The target is bacterial Immunity protein 70.

Target sequence: MAVGITVGPITAEIGTGSFVHAFFSTVSVHCEPNGWGTRYPRLMNHLYQGYLSHSQAAEALEELQDAHAVLDKVSPSKVVWDVEDLSAQPPWGTNISSDITSLGNYFVSSTGRDLFALLKEILQLSIDRQKDATLG

Starting minibinder: SKIVPAADLLQVLEEMAAARIPDPADRHWVKEFAKVVANAGETYELGDAQLRNIERIKRENGIQLSARSEDRLRRWAA

Structure prediction before any mutation:
């Protein structure tokens, strides 16, 4: 079952539950030395959980931009498929496009969109339209 | 969305977390959601996507909750 993020009438498809979990796992392991949600509560404790009020979207966007800057300096080989099992591997192993140069561009949605770009766009829409974001 | 008593939602999530959930993403989601709700104060605003995900995980894993928790989920879905 595909997971998407919805703001008002717009739904952006992301990928499987495992893929979404991998994205947030990678963010948490590389950006949150003190544990899940300690640095990025709007992303990890709200959006990841399925609901982010539009009043929190600006904070979530700031967190996302910070995470993107951190991950853009980290080798794709450091992807974290499952925060609870650091030995877990993506289904494709290390077989990735040569266009992927960091964890900042590693994640591509099921519709071919750069995931960081997609999430920045949808969070900005939430801010601009004053509509809550749901992930599910 | 619905505003629900945090203690009621927490009990539902703790019962689910005690069940066997083989999928790592779903298991982690339930565990982290319980922590979020435990820190929410007296009420929690439960979103439709969150409720659907609770129901999906419960269904896919054959989880049967206490009678009170089953009744709570039914009322929230109404």
């Amino acid at each position: 079952m595909a997971v998407g993020i919805t703001v008002g009438p717009i739904t952006a498809e992301i990928g499987t539950g495992s893929f979404v979990h991998a994205f947030f796992s990678t963010v948490s392991v590389h950006c949150e030395p003190n544990g899940w949600g300690t640095r990025y509560p709007r992303l990890m404790n709200h959006l990841y959980q399925g609901y982010l009020s539009h009043s929190q979207a600006a904070e979530a966007l700031e967190e996302l931009q910070d995470a993107h800057a951190v991950l853009d300096k980290v080798s794709p080989s450091k992807v974290v498929w499952d925060v609870e099992d650091l030995s877990a591997q993506p289904p494709w192993g290390t077989n990735i496009s040569s266009d992927i140069t960091s964890l900042g561009n590693y994640f591509v949605s099921s519709t071919g969109r750069d995931l960081f770009a997609l999430l920045k766009e949808i969070l900005q829409l939430s801010i601009d339209r004053q509509k809550d974001a749901t992930l599910g | 969305s619905k505003i629900v008593p945090a203690a009621d939602l927490l009990q539902v999530l703790e019962e689910m977390a005690a069940a066997r959930i083989p999928d790592p993403a779903d298991r982690h989601w339930v565990k982290e959601f319980a922590k979020v709700v435990a820190n929410a104060g007296e009420t929690y605003e439960l979103g439709d996507a969150q409720l659907r995900n609770i129901e999906r995980i419960k269904r896919e894993n054959g989880i049967q909750l206490s009678a009170r928790s089953e009744d709570r989920l039914r009322r929230w879905a109404a």

All structures and changes in binding described here are computed predictions, and none has been confirmed by measurement.

How does Pro24→Thr/His28→Asn affect the starting binder's affinity for the target?

Result: Predicted affinity falls sharply, and the mutant cannot be placed reliably. The binder's His28 nestles among target His21, Trp36, Tyr48, Val83 and Glu84, hydrogen-bonding to Glu84, while Pro24 only grazes the target. Losing the histidine ring is the likelier cause, though the swaps are not separated.

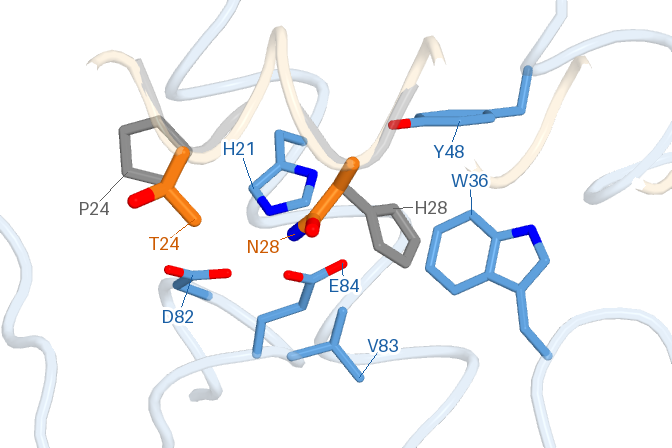
Pro24→Thr/His28→Asn overlaid on the starting pose, with old side chains gray, new ones orange, and target residues, including His21, Trp36 and Glu84, blue. The close-ups each come from a single predicted structure, whose polar contacts are dashed; some don't hold up in repeat predictions, and the text doesn't count them.

Is Gln50→Ala an improvement or a regression over the template, meaning the best design so far?

Result: A large predicted regression, with no dependable binding mode. Gln50, in the binder's third helix, lies against target Gln49 and Gly50 and hydrogen-bonds to the Gln49 backbone. Alanine's methyl group cannot supply that bond.

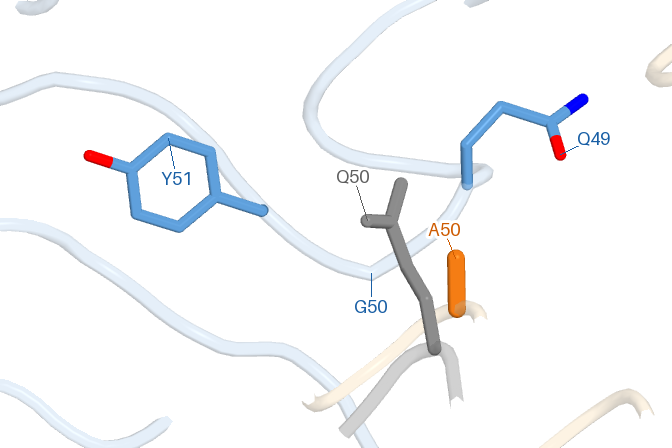
Gln50→Ala beside target Gln49, Gly50 and Tyr51.

Does His28→Phe improve binding?

Result: Yes, predicted binding improves, and Phe28 enters the template. From the binder's second helix, it touches the same target residues as histidine but gives up the hydrogen bond to Glu84. A nonpolar ring apparently suits this largely aromatic pocket well enough to outweigh that loss.

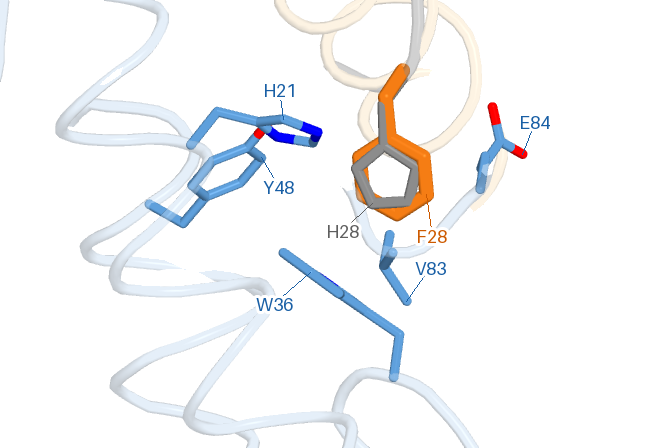
His28→Phe among target His21, Trp36, Tyr48, Val83 and Glu84.

What effect does Ser1→Gln/Glu32→Gln have on affinity?

Result: Computed affinity increases, and both swaps are kept. Where Ser1 has no lasting contact, Gln1 rests on target Tyr51 and hydrogen-bonds to it. Gln32 stays against target Trp36 and adds a hydrogen bond to target Asn45, perhaps because an amide can donate as well as accept. Either swap could supply the gain.

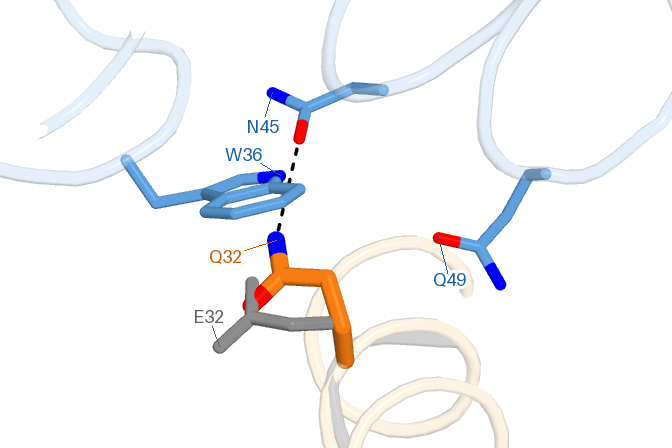
Glu32→Gln near target Trp36, Asn45 and Gln49.

In terms of binding, is Ala49→Leu an improvement or a regression?

Result: Neither; it is predicted to match the template, which stays. Leucine, in the third helix, makes firmer contact with target Thr134, but binder Gln1 and Gln50 lose packing around target Gly50 and Tyr51. These changes may cancel.

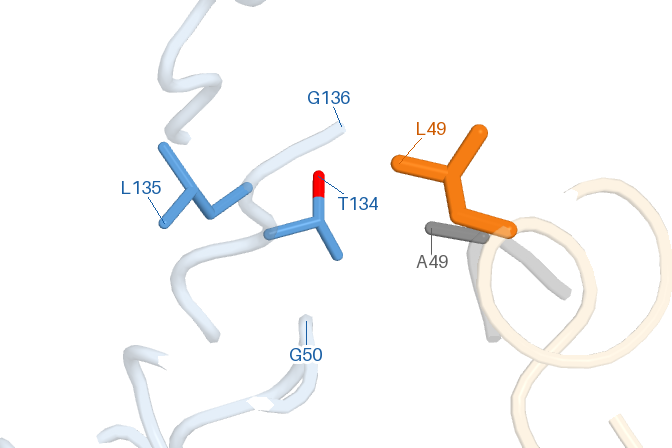
Ala49→Leu near target Gly50, Thr134 and Leu135.

Does Glu14→Arg/Glu42→Asp improve binding?

Result: No, the prediction is roughly neutral, and neither swap is kept. Binder positions 14, in the first helix, and 42, in a loop, make no persistent target contact before or after, which probably explains why even a charge reversal is tolerated.

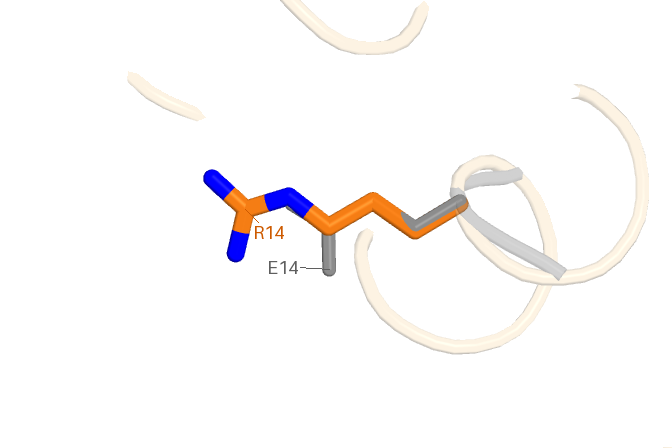
Glu14→Arg, with no target residue close enough to draw.

How does Gln1→Asn/Phe28→Gln/Glu45→Val affect affinity?

Result: Predicted affinity drops steeply, and no trustworthy complex emerges. The mutant trades the pocket's phenyl ring for a polar amide, shortens the side chain bonded to target Tyr51, and alters a strand residue that skims the same tyrosine. The ring is the main suspect, but the blame may be shared.

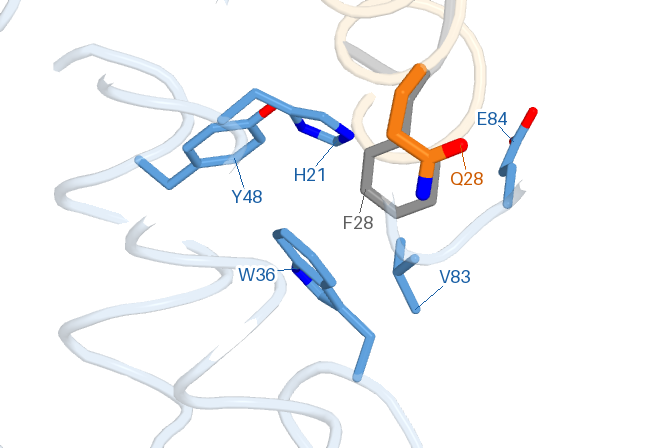
Phe28→Gln among target His21, Trp36, Tyr48, Val83 and Glu84.

Is Phe28→Ile/Ala49→Asn an improvement or a regression over the template?

Result: A severe computed regression, leaving the binder's placement uncertain. Isoleucine is hydrophobic, but its branched shape may fit the pocket less well than a flat ring. The polar asparagine, at a position near target Thr134 and Leu135, could also contribute.

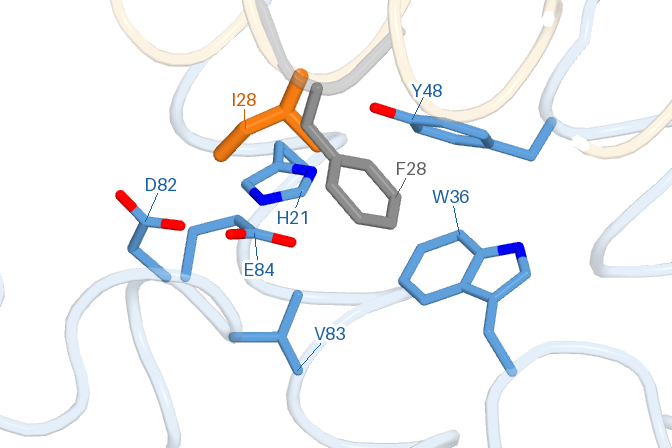
Phe28→Ile with target His21, Trp36, Tyr48 and Val83.

Does Phe28→Leu/Gln32→Asn/Glu45→Tyr improve binding?

Result: No, predicted binding is far worse, with no reliable docking. Leucine lacks phenylalanine's aromatic face, Asn32 may be too short to reach target Asn45, and Tyr45 adds bulk at the interface's edge. Their effects cannot be untangled.

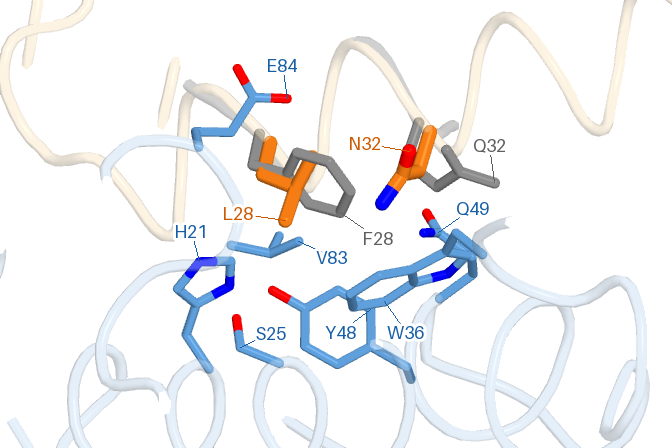
Phe28→Leu/Gln32→Asn near target His21, Trp36, Tyr48 and Gln49.

What does Pro24→Asp/Phe33→Tyr/Glu45→Val do to affinity?

Result: Modelled affinity decreases greatly, and no convincing complex forms despite Phe28 remaining. Binder position 24 lies near target Asp82, so aspartate might be repelled. The hydroxyl added to the ring that meets target Gln49, or the valine in the binder's strand, might also be responsible.

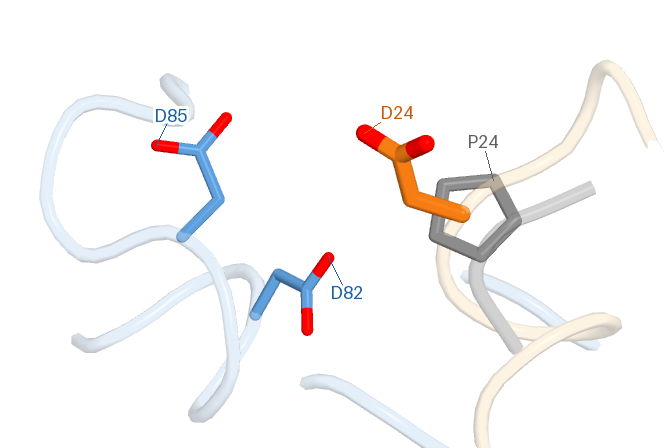
Pro24→Asp near target Asp82 and Asp85.

For binding, is Gly47→Ala/Ala49→Val/Arg68→Pro an improvement or a regression?

Result: A predicted improvement, and all three swaps join the template. In a binder loop, Ala47 now reaches target Tyr51, while Val49 settles against target Gly50 and Thr134. Binder Gln50 loses its packing on target Gly50 and Tyr51, and position 68 stays out of contact. The added nonpolar packing plausibly helps, although no swap is tested alone.

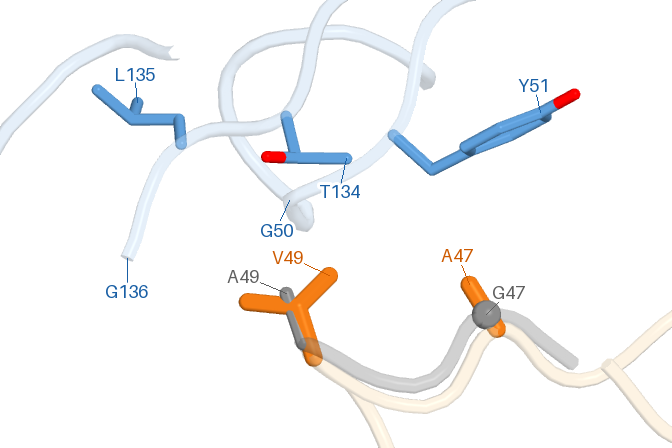
Gly47→Ala/Ala49→Val beside target Gly50, Tyr51 and Thr134.

Does Phe28→Arg improve binding?

Result: No, it makes predicted binding much worse. Arginine forms a salt bridge with target Glu84 but loses touch with target Tyr48 and Val83. Binder Lys31 also loses its own bridge to Glu84, and binder Trp29 its hydrogen bond to the Tyr48 backbone. The new charge pair seems merely to replace an existing one while spoiling the packing.

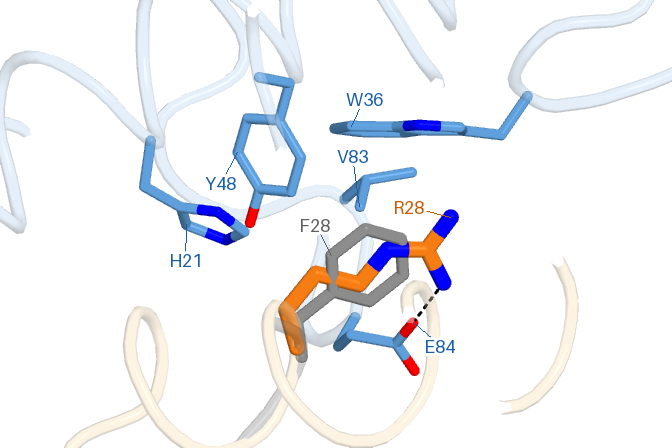
Phe28→Arg among target His21, Trp36, Tyr48, Val83 and Glu84.

How does Phe33→Leu affect affinity?

Result: No discernible effect is predicted, and the template keeps Phe33. Both side chains lean on target Gln49 from the second helix, suggesting that this contact does not require an aromatic ring.

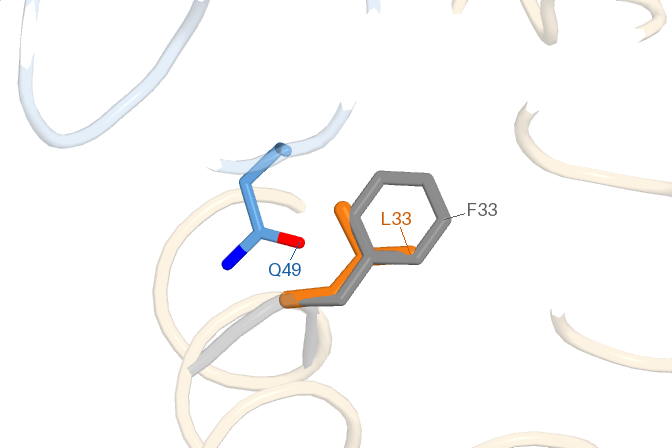
Phe33→Leu beside target Gln49.

Is Phe28→His/Lys31→Arg/Gln50→Arg an improvement or a regression?

Result: A large predicted regression. His28 regains its hydrogen bond to target Glu84, Arg31 preserves the salt bridge, and Arg50 bonds to the target backbone at His46, Gln49 and Tyr51. However, binder Trp29 and Gln32 lose their hydrogen bonds to target Tyr48 and Asn45. Those losses, together with undoing the favorable phenylalanine swap, seem to outweigh the new polar contacts.

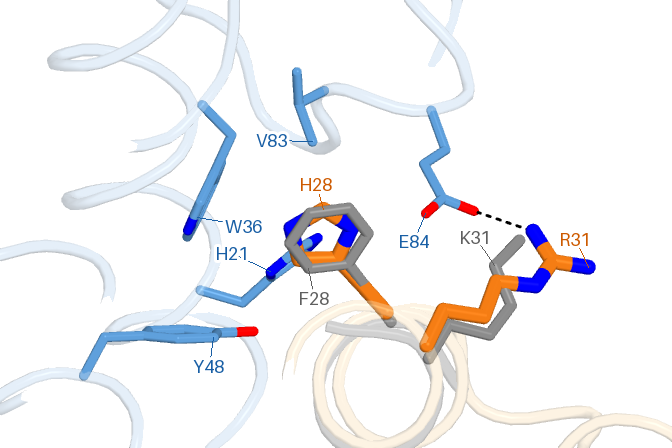
Phe28→His/Lys31→Arg near target Trp36, Tyr48 and Glu84.

Does Phe28→Val/Val36→Gln improve binding?

Result: No, computed binding is worse. The smaller Val28 no longer reaches target Tyr48. Gln36 hydrogen-bonds to the backbone of target Asn45, while binder Gln32 loses its bond to that residue. New contacts, including a salt bridge from binder Arg27 to target Glu84, may soften the damage.

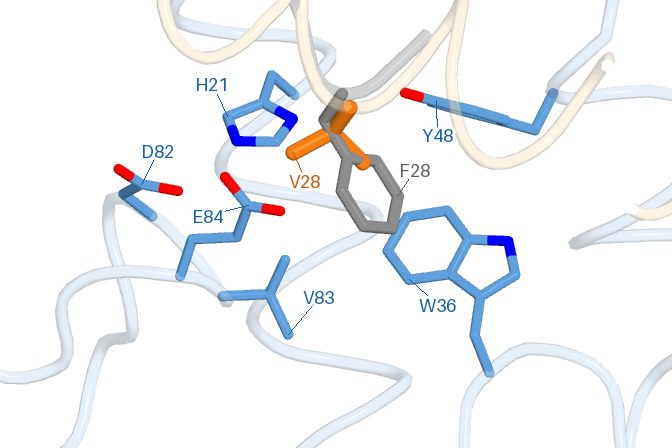
Phe28→Val with target His21, Trp36, Tyr48 and Glu84.

What effect does Trp29→Tyr have on affinity?

Result: Predicted affinity is about the same, so Trp29 stays. Tyrosine still lies against target Tyr48 and Gln49, with hydrogen bonding shifted from the former to the latter. Either polar aromatic side chain appears to serve.

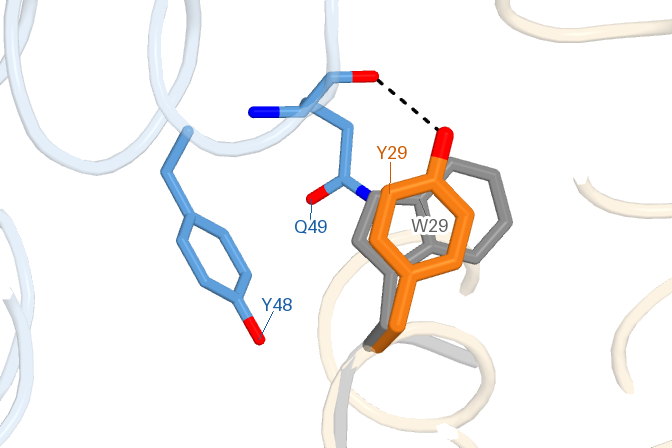
Trp29→Tyr beside target Tyr48 and Gln49.

Is Ala25→Ile/Phe28→Arg/Ala47→Val an improvement or a regression over the template?

Result: A steep predicted regression, without a credible bound arrangement. Arg28 is already damaging alone and could account for it. Enlarging the alanines that face target His21 and Tyr51 may add crowding.

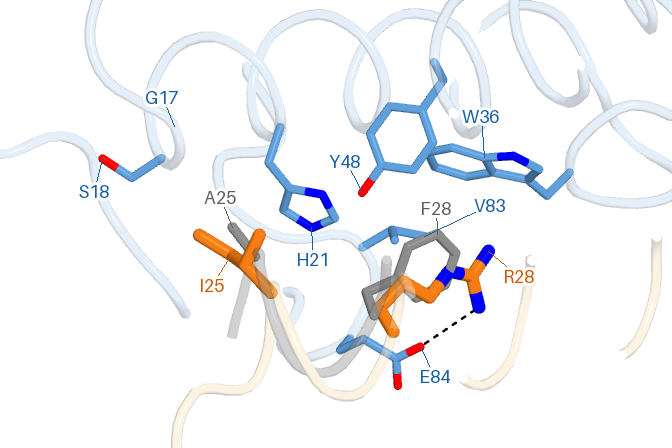
Ala25→Ile/Phe28→Arg near target Ser18, His21, Trp36 and Glu84.

Does Ala25→Leu improve binding?

Result: No, modelled binding is far worse. Leucine reaches target Ser18 as well as His21, but binder Trp29 and Gln32 lose their hydrogen bonds to target Tyr48 and Asn45. The extra bulk probably nudges the second helix out of position.

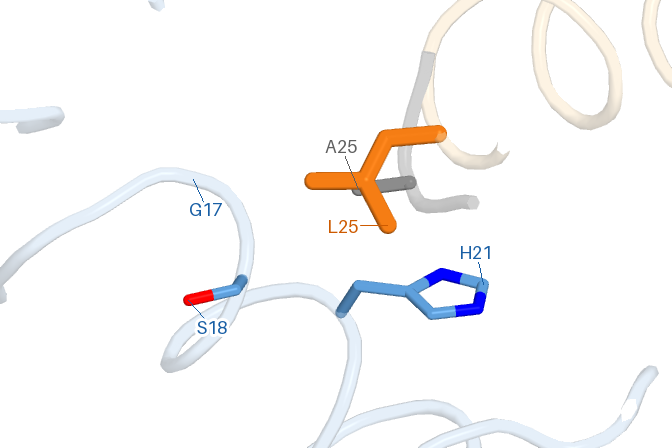
Ala25→Leu beside target Gly17, Ser18 and His21.

The best design overall carries Ser1→Gln/His28→Phe/Glu32→Gln/Gly47→Ala/Ala49→Val/Arg68→Pro. It is predicted to bind far better than the starting binder, with a confidently modelled interface.

Final sequence: QKIVPAADLLQVLEEMAAARIPDPADRFWVKQFAKVVANAGETYELADVQLRNIERIKRENGIQLSAPSEDRLRRWAA

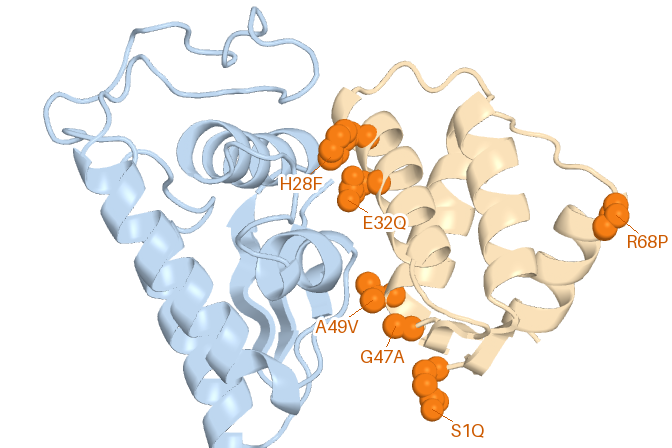
The final complex, with the target pale blue, the binder pale orange, and side chains that differ from the start as orange spheres.

The predictions favor a binder anchored by its second helix, with phenylalanine at 28 in the pocket formed by target His21, Trp36, Tyr48, Val83 and Glu84. Around it, they favor a small Ala25, tryptophan or tyrosine at 29, and phenylalanine or leucine at 33. The best model also pairs Lys31 with target Glu84 and sets Gln32 and Val36 against target Asn45.

Beyond that helix, they favor keeping Gln50 for its hydrogen bond to the target's Gln49 backbone, and probably modest nonpolar side chains at 47 and 49, facing target Tyr51 and Thr134. Binder Gln1 and Pro68 are not part of the final interface, so their value is uncertain.

They argue against bulk at binder position 25, alanine at 50, and giving up the phenyl ring at 28, even to gain a hydrogen bond or salt bridge.